# Mutating a nanobody against a Xanthomonadales globin

The target is a globin from Xanthomonadales, possibly a single domain of the protein.

Target sequence: MSDPYSDLQQSYGRCLRGKGFIERFYEVFMASNTEVAAMFARTDFQKQRLALRRGISVAIFHAAGSSVVKRSMEQMAAVHSQGGRCPVAPHLYPYWIDSLITVIAETDEQADEALLTRWREAMDVAIGTFVQGYRTVQ

Starting nanobody, numbered sequentially rather than by an antibody scheme: QLQLVESGGGLVQAGGSLRLSCTASGSTLSMGWFRQGPGKEREFVASINVGSGIIYYVDSVKGRFTISRDNAKNTLYLQMNSLKSEDTAVYYCAATYRPGGEVPLHWGKGTRVTVSS

All structures and binding outcomes here are computed predictions, and none has been checked by experiment.

## S30L, S47L and T96W

Combining S30L, S47L and T96W in the nanobody causes a large predicted loss. In the starting design, binder S30 and T96 hydrogen-bond to the backbone of target A31, while binder S47 bonds to both the backbone and side chain of target T34. The variant has no reliable bound position. Replacing small hydroxyl-bearing residues with bulky ones probably breaks these bonds and crowds the interface, though no single mutation can be blamed here.

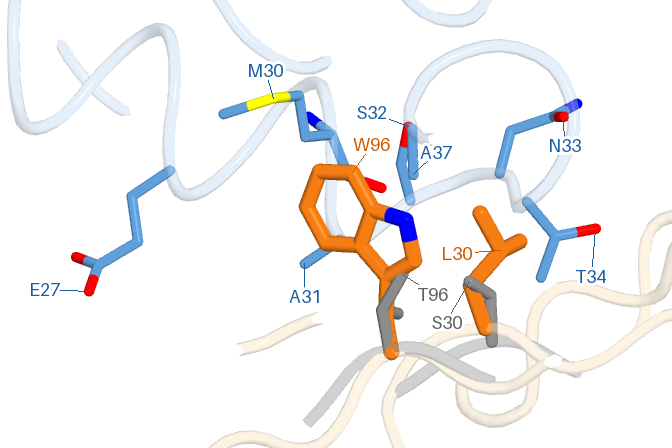
T96W and S30L overlaid on the earlier design's pose near target A31, N33 and T34, with old side chains gray, new ones orange and target residues blue. Each close-up shows one of several predicted models, with close polar atoms joined by dashes; only those that persist from model to model count as bonds in the text.

## L105Y

With L105Y alone, the modelled interaction gets much weaker than in the starting design. Binder L105 rests against target T34, A37 and A38, and with tyrosine there the nanobody cannot be placed confidently. These small helix residues offer methyl groups that suit leucine and may leave too little room for a rigid ring.

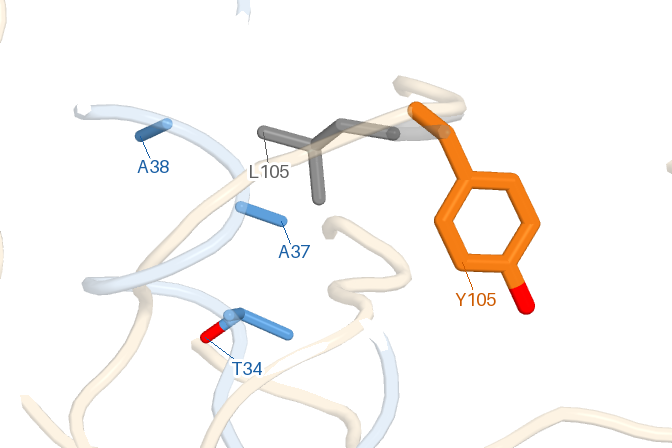
L105Y overlaid on the earlier pose, beside target T34, A37 and A38.

## S47L, G100K and L105Y

The variant carrying S47L, G100K and L105Y is a far poorer predicted binder, so the starting design remains the best so far. Binder G100 only grazes target E27. A lysine could in principle pair with that glutamate, but no dependable complex emerges to show it. L105Y is damaging enough alone, and S47L removes the hydroxyl that bonds to target T34, so the lysine's own effect is unknown.

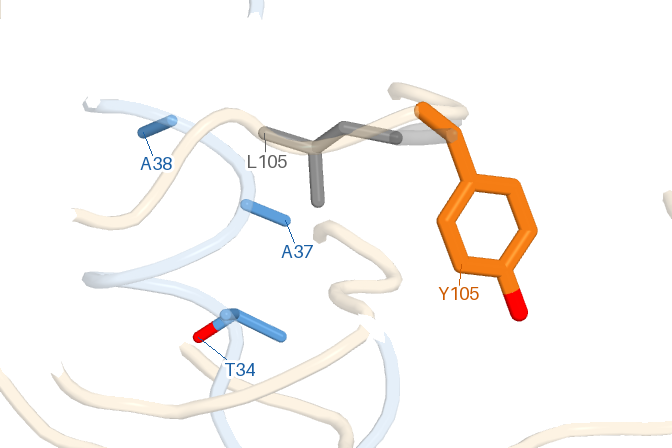
L105Y from this variant, superimposed on the earlier pose at target T34, A37 and A38.

## L29F, S52T and I54W

Together, L29F, S52T and I54W bring a predicted gain, and all three carry forward. Binder I54 contacts only target Y95, whereas the broad ring of W54 spans target P94, Y95 and D98. Binder F29 keeps leucine's contact with target A31, and T52 brushes target D98 where serine has no steady partner. Elsewhere, binder P99 gains contact with target V28, while binder P104 eases away from target M30. The tryptophan's wider coverage is a plausible cause, but this variant does not isolate it.

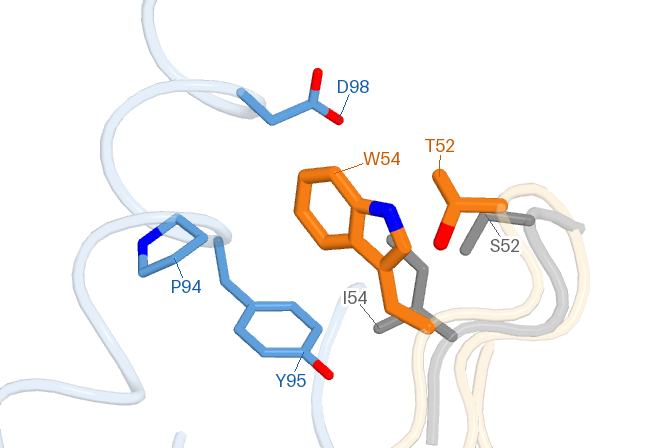
I54W and S52T beside target P94, Y95 and D98.

## A95Y

Predicted affinity decreases sharply with the binder mutation A95Y, which is dropped. The alanine makes only glancing contact with target T34, yet the variant has no convincing bound arrangement. A residue that contributes little contact may still have no room to grow.

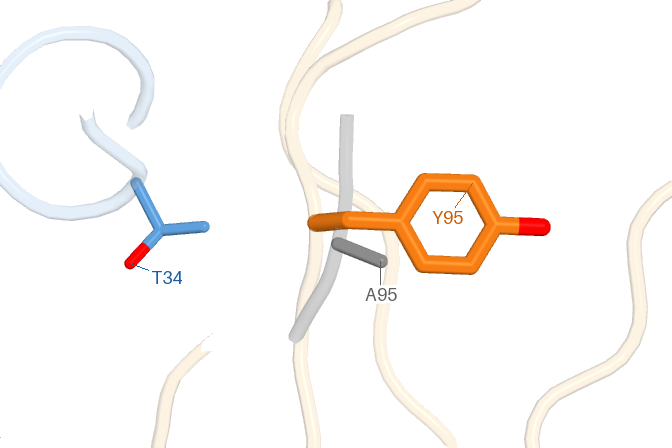
A95Y overlaid on the earlier pose near target T34.

## S30L

On its own, S30L gives a large predicted loss against the best design so far. Binder S30 lies against target N33 and hydrogen-bonds to the backbone of target A31 and N33. Leucine's side chain cannot make those bonds, and the nanobody's placement becomes uncertain. This suggests that S30L could also account for the loss it gives alongside S47L and T96W.

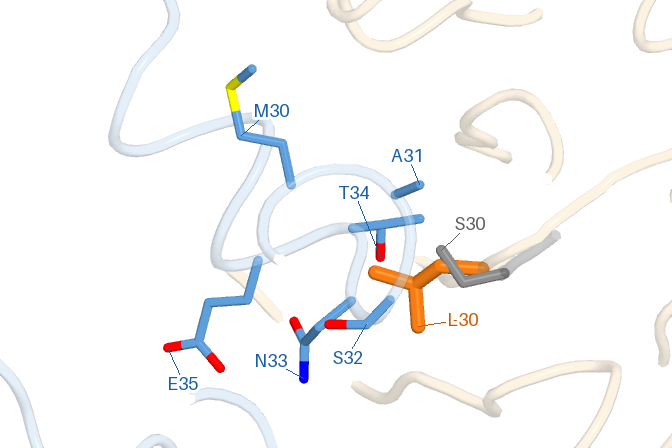
S30L superimposed on the earlier pose along target M30 to E35.

## N49L

N49L makes the modelled interaction far weaker and is discarded. The amide of binder N49 hydrogen-bonds to the backbone of target S32, while the leucine variant yields no trustworthy complex. Because the two side chains are similar in size, lost polarity is a likelier cause than crowding.

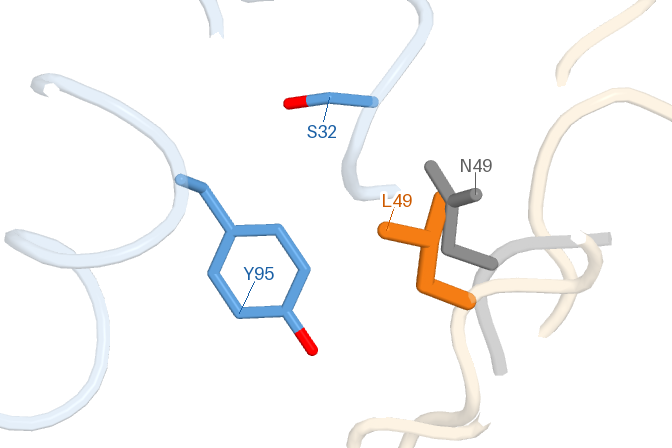
N49L with target S32 and Y95.

## Y56H

With Y56H, predicted affinity increases, making this variant the best design so far. Tyrosine and histidine both lie against target H91 and hydrogen-bond to it. The smaller ring may fit more comfortably, but the contacts themselves do not explain the gain.

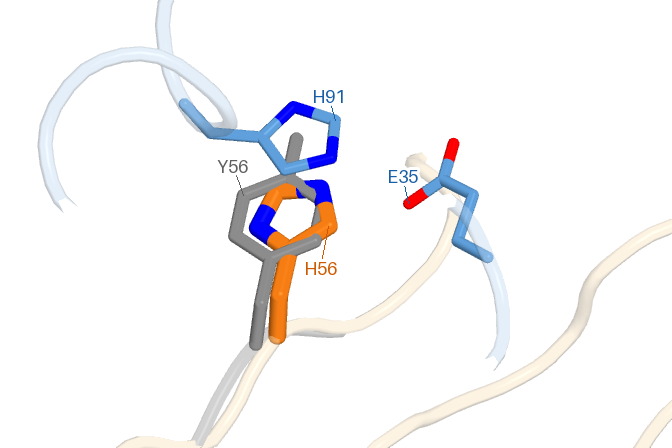
Y56H beside target H91 and E35.

## F29L, W54R and H56Y

F29L, W54R and H56Y together leave predicted affinity about unchanged and are not kept. Binder R54 retains the packing against target P94 and Y95 and forms a salt bridge with target D98. Binder L29 and Y56 still meet target A31 and H91, respectively. Binder S30 gains contact with target S32, while binder P99 loses target V28 and A31. Since H56Y reverses a favorable mutation, the salt bridge may be compensating, though the effects cannot be separated.

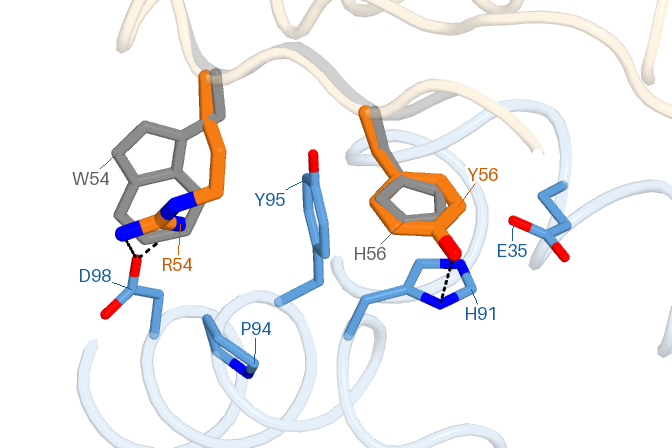
W54R and H56Y among target H91, P94, Y95 and D98.

## W54I

W54I produces a poorer predicted binder, so tryptophan stays. Its contacts with target P94, Y95 and D98 shrink to a faint touch between isoleucine and target Y95. In this design, covering that helix appears to matter.

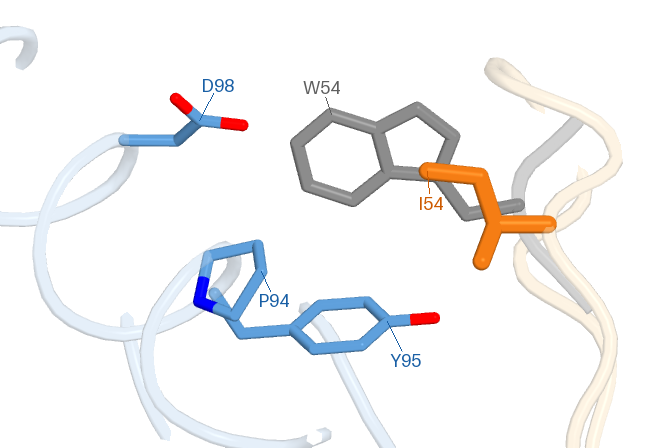
W54I facing target P94, Y95 and D98.

## T52V, I55V and L105E

A large predicted loss follows from T52V, I55V and L105E, and none is retained. Binder T52 has no steady target contact and I55 only skims target Y95, whereas L105 sits on target T34, A37 and A38. The variant settles into no reliable position. Placing a charge on that mostly nonpolar patch is the likeliest problem, although the other mutations may contribute.

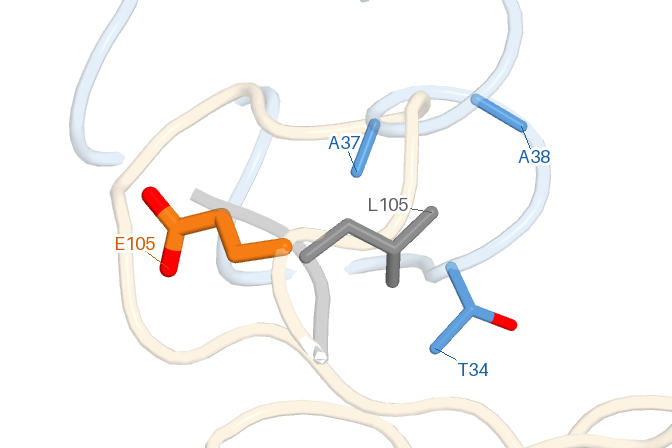
L105E overlaid on the earlier pose at target T34, A37 and A38.

## S30P, W54R and G100A

With S30P, W54R and G100A, the modelled interaction gets much weaker, and the best design so far stands. No credible complex is available to inspect. Arginine at binder position 54 is tolerated in an earlier combination, and binder G100 has little contact with target E27. Suspicion therefore falls on proline, which removes the serine hydroxyl near the backbone of target A31 and N33 and restricts the binder's own backbone.

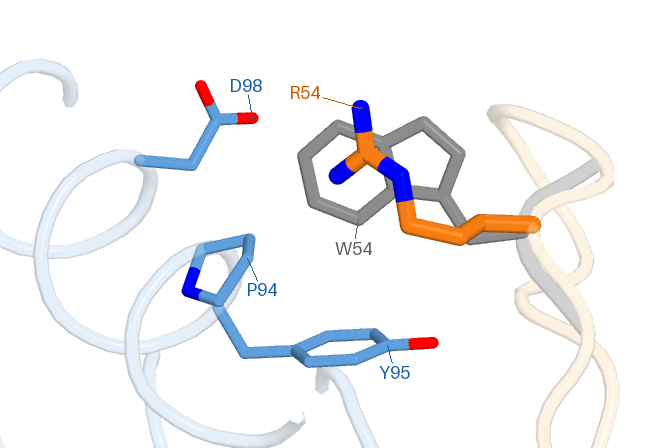
W54R superimposed on the earlier pose near target P94, Y95 and D98.

## P104V

P104V yields a better predicted binder and is carried forward. The proline only brushes target M30 and A37, and valine has no steady target contact, so the effect seems indirect. Binder R98 gains a salt bridge with target E27, and binder S47 recovers the hydrogen bonds to target T34 seen in the starting design. Meanwhile, binder A94 loses contact with target T34, and binder P99 with target E27 and V28. Removing proline's constraint may let the loop settle differently.

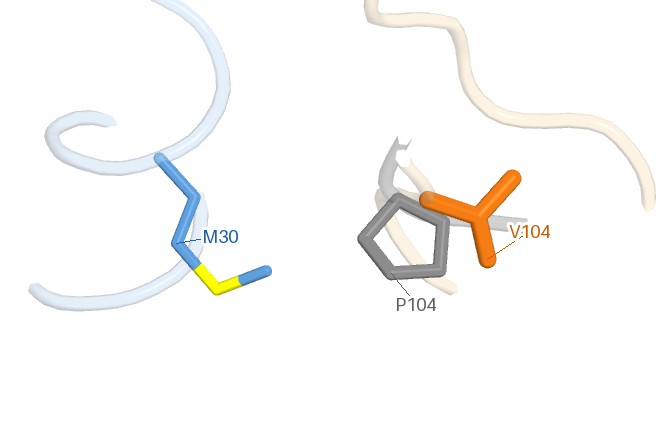
P104V near target M30.

## F29S, H56K and V103M

Predicted affinity decreases steeply with F29S, H56K and V103M, so all three are dropped. Binder K56 lies against target H91 and Y95 but lacks histidine's hydrogen bond. Binder S29 still touches target A31, and M103 keeps valine's contacts with target E27, M30 and A31, while binder T96 stops packing against A31. The missing bond and looser packing may both matter, but their shares are unknown.

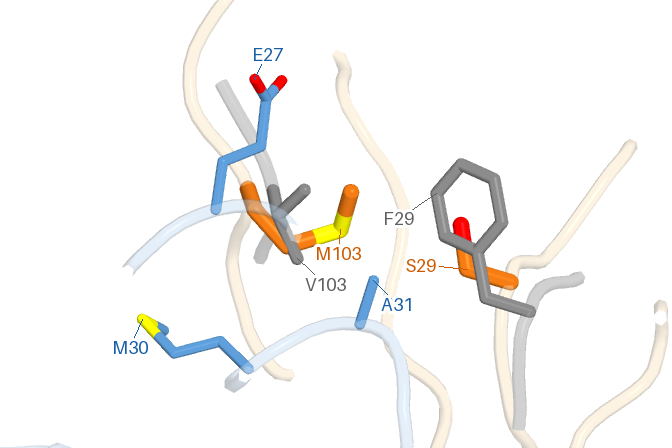
V103M and F29S beside target E27, M30 and A31.

## W54I in the presence of V104

Repeated in the design carrying V104, W54I leaves the modelled interaction about as strong as before, and tryptophan is retained. Isoleucine packs against target Y95 but gives up target P94 and D98. The same mutation causes a predicted loss when binder position 104 is proline, so the value of tryptophan's extra coverage seems to depend on the rest of the interface.

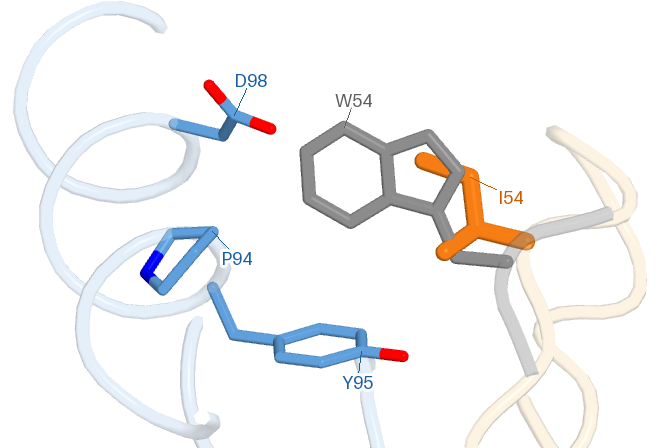
W54I with target P94, Y95 and D98.

## What the predictions favor

The best design overall carries L29F, S52T, I54W, Y56H and P104V. It is a far better predicted binder than the starting nanobody, and its interface is modelled with confidence.

Final sequence: QLQLVESGGGLVQAGGSLRLSCTASGSTFSMGWFRQGPGKEREFVASINVGTGWIHYVDSVKGRFTISRDNAKNTLYLQMNSLKSEDTAVYYCAATYRPGGEVVLHWGKGTRVTVSS

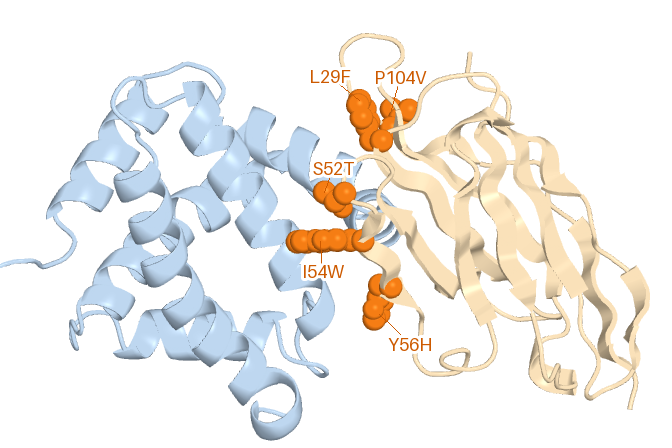
The whole final complex, with the target pale blue, the binder pale orange and side chains that differ from the start as orange spheres.

The predictions favor small polar side chains that hydrogen-bond to the target backbone from A31 to T34, supplied by binder S30, S47, N49 and T96. The evidence is clearest for S30 and N49, each mutated alone.

Nonpolar packing surrounds these bonds. Binder F29 and V103 meet target A31, binder F34 and L105 cover target T34 and A38, and binder F44 rests on target E35. Histidine is favored at binder position 56, opposite target H91. Tryptophan at binder position 54 covers target P94, Y95 and D98, though arginine or isoleucine can serve in some backgrounds. Valine is preferred to proline at binder position 104, where it comes with a salt bridge from binder R98 to target E27.

The predictions argue against swapping the backbone-bonding residues for hydrophobic ones, placing tyrosine at binder position 95 or 105 and, less certainly, putting a negative charge at 105.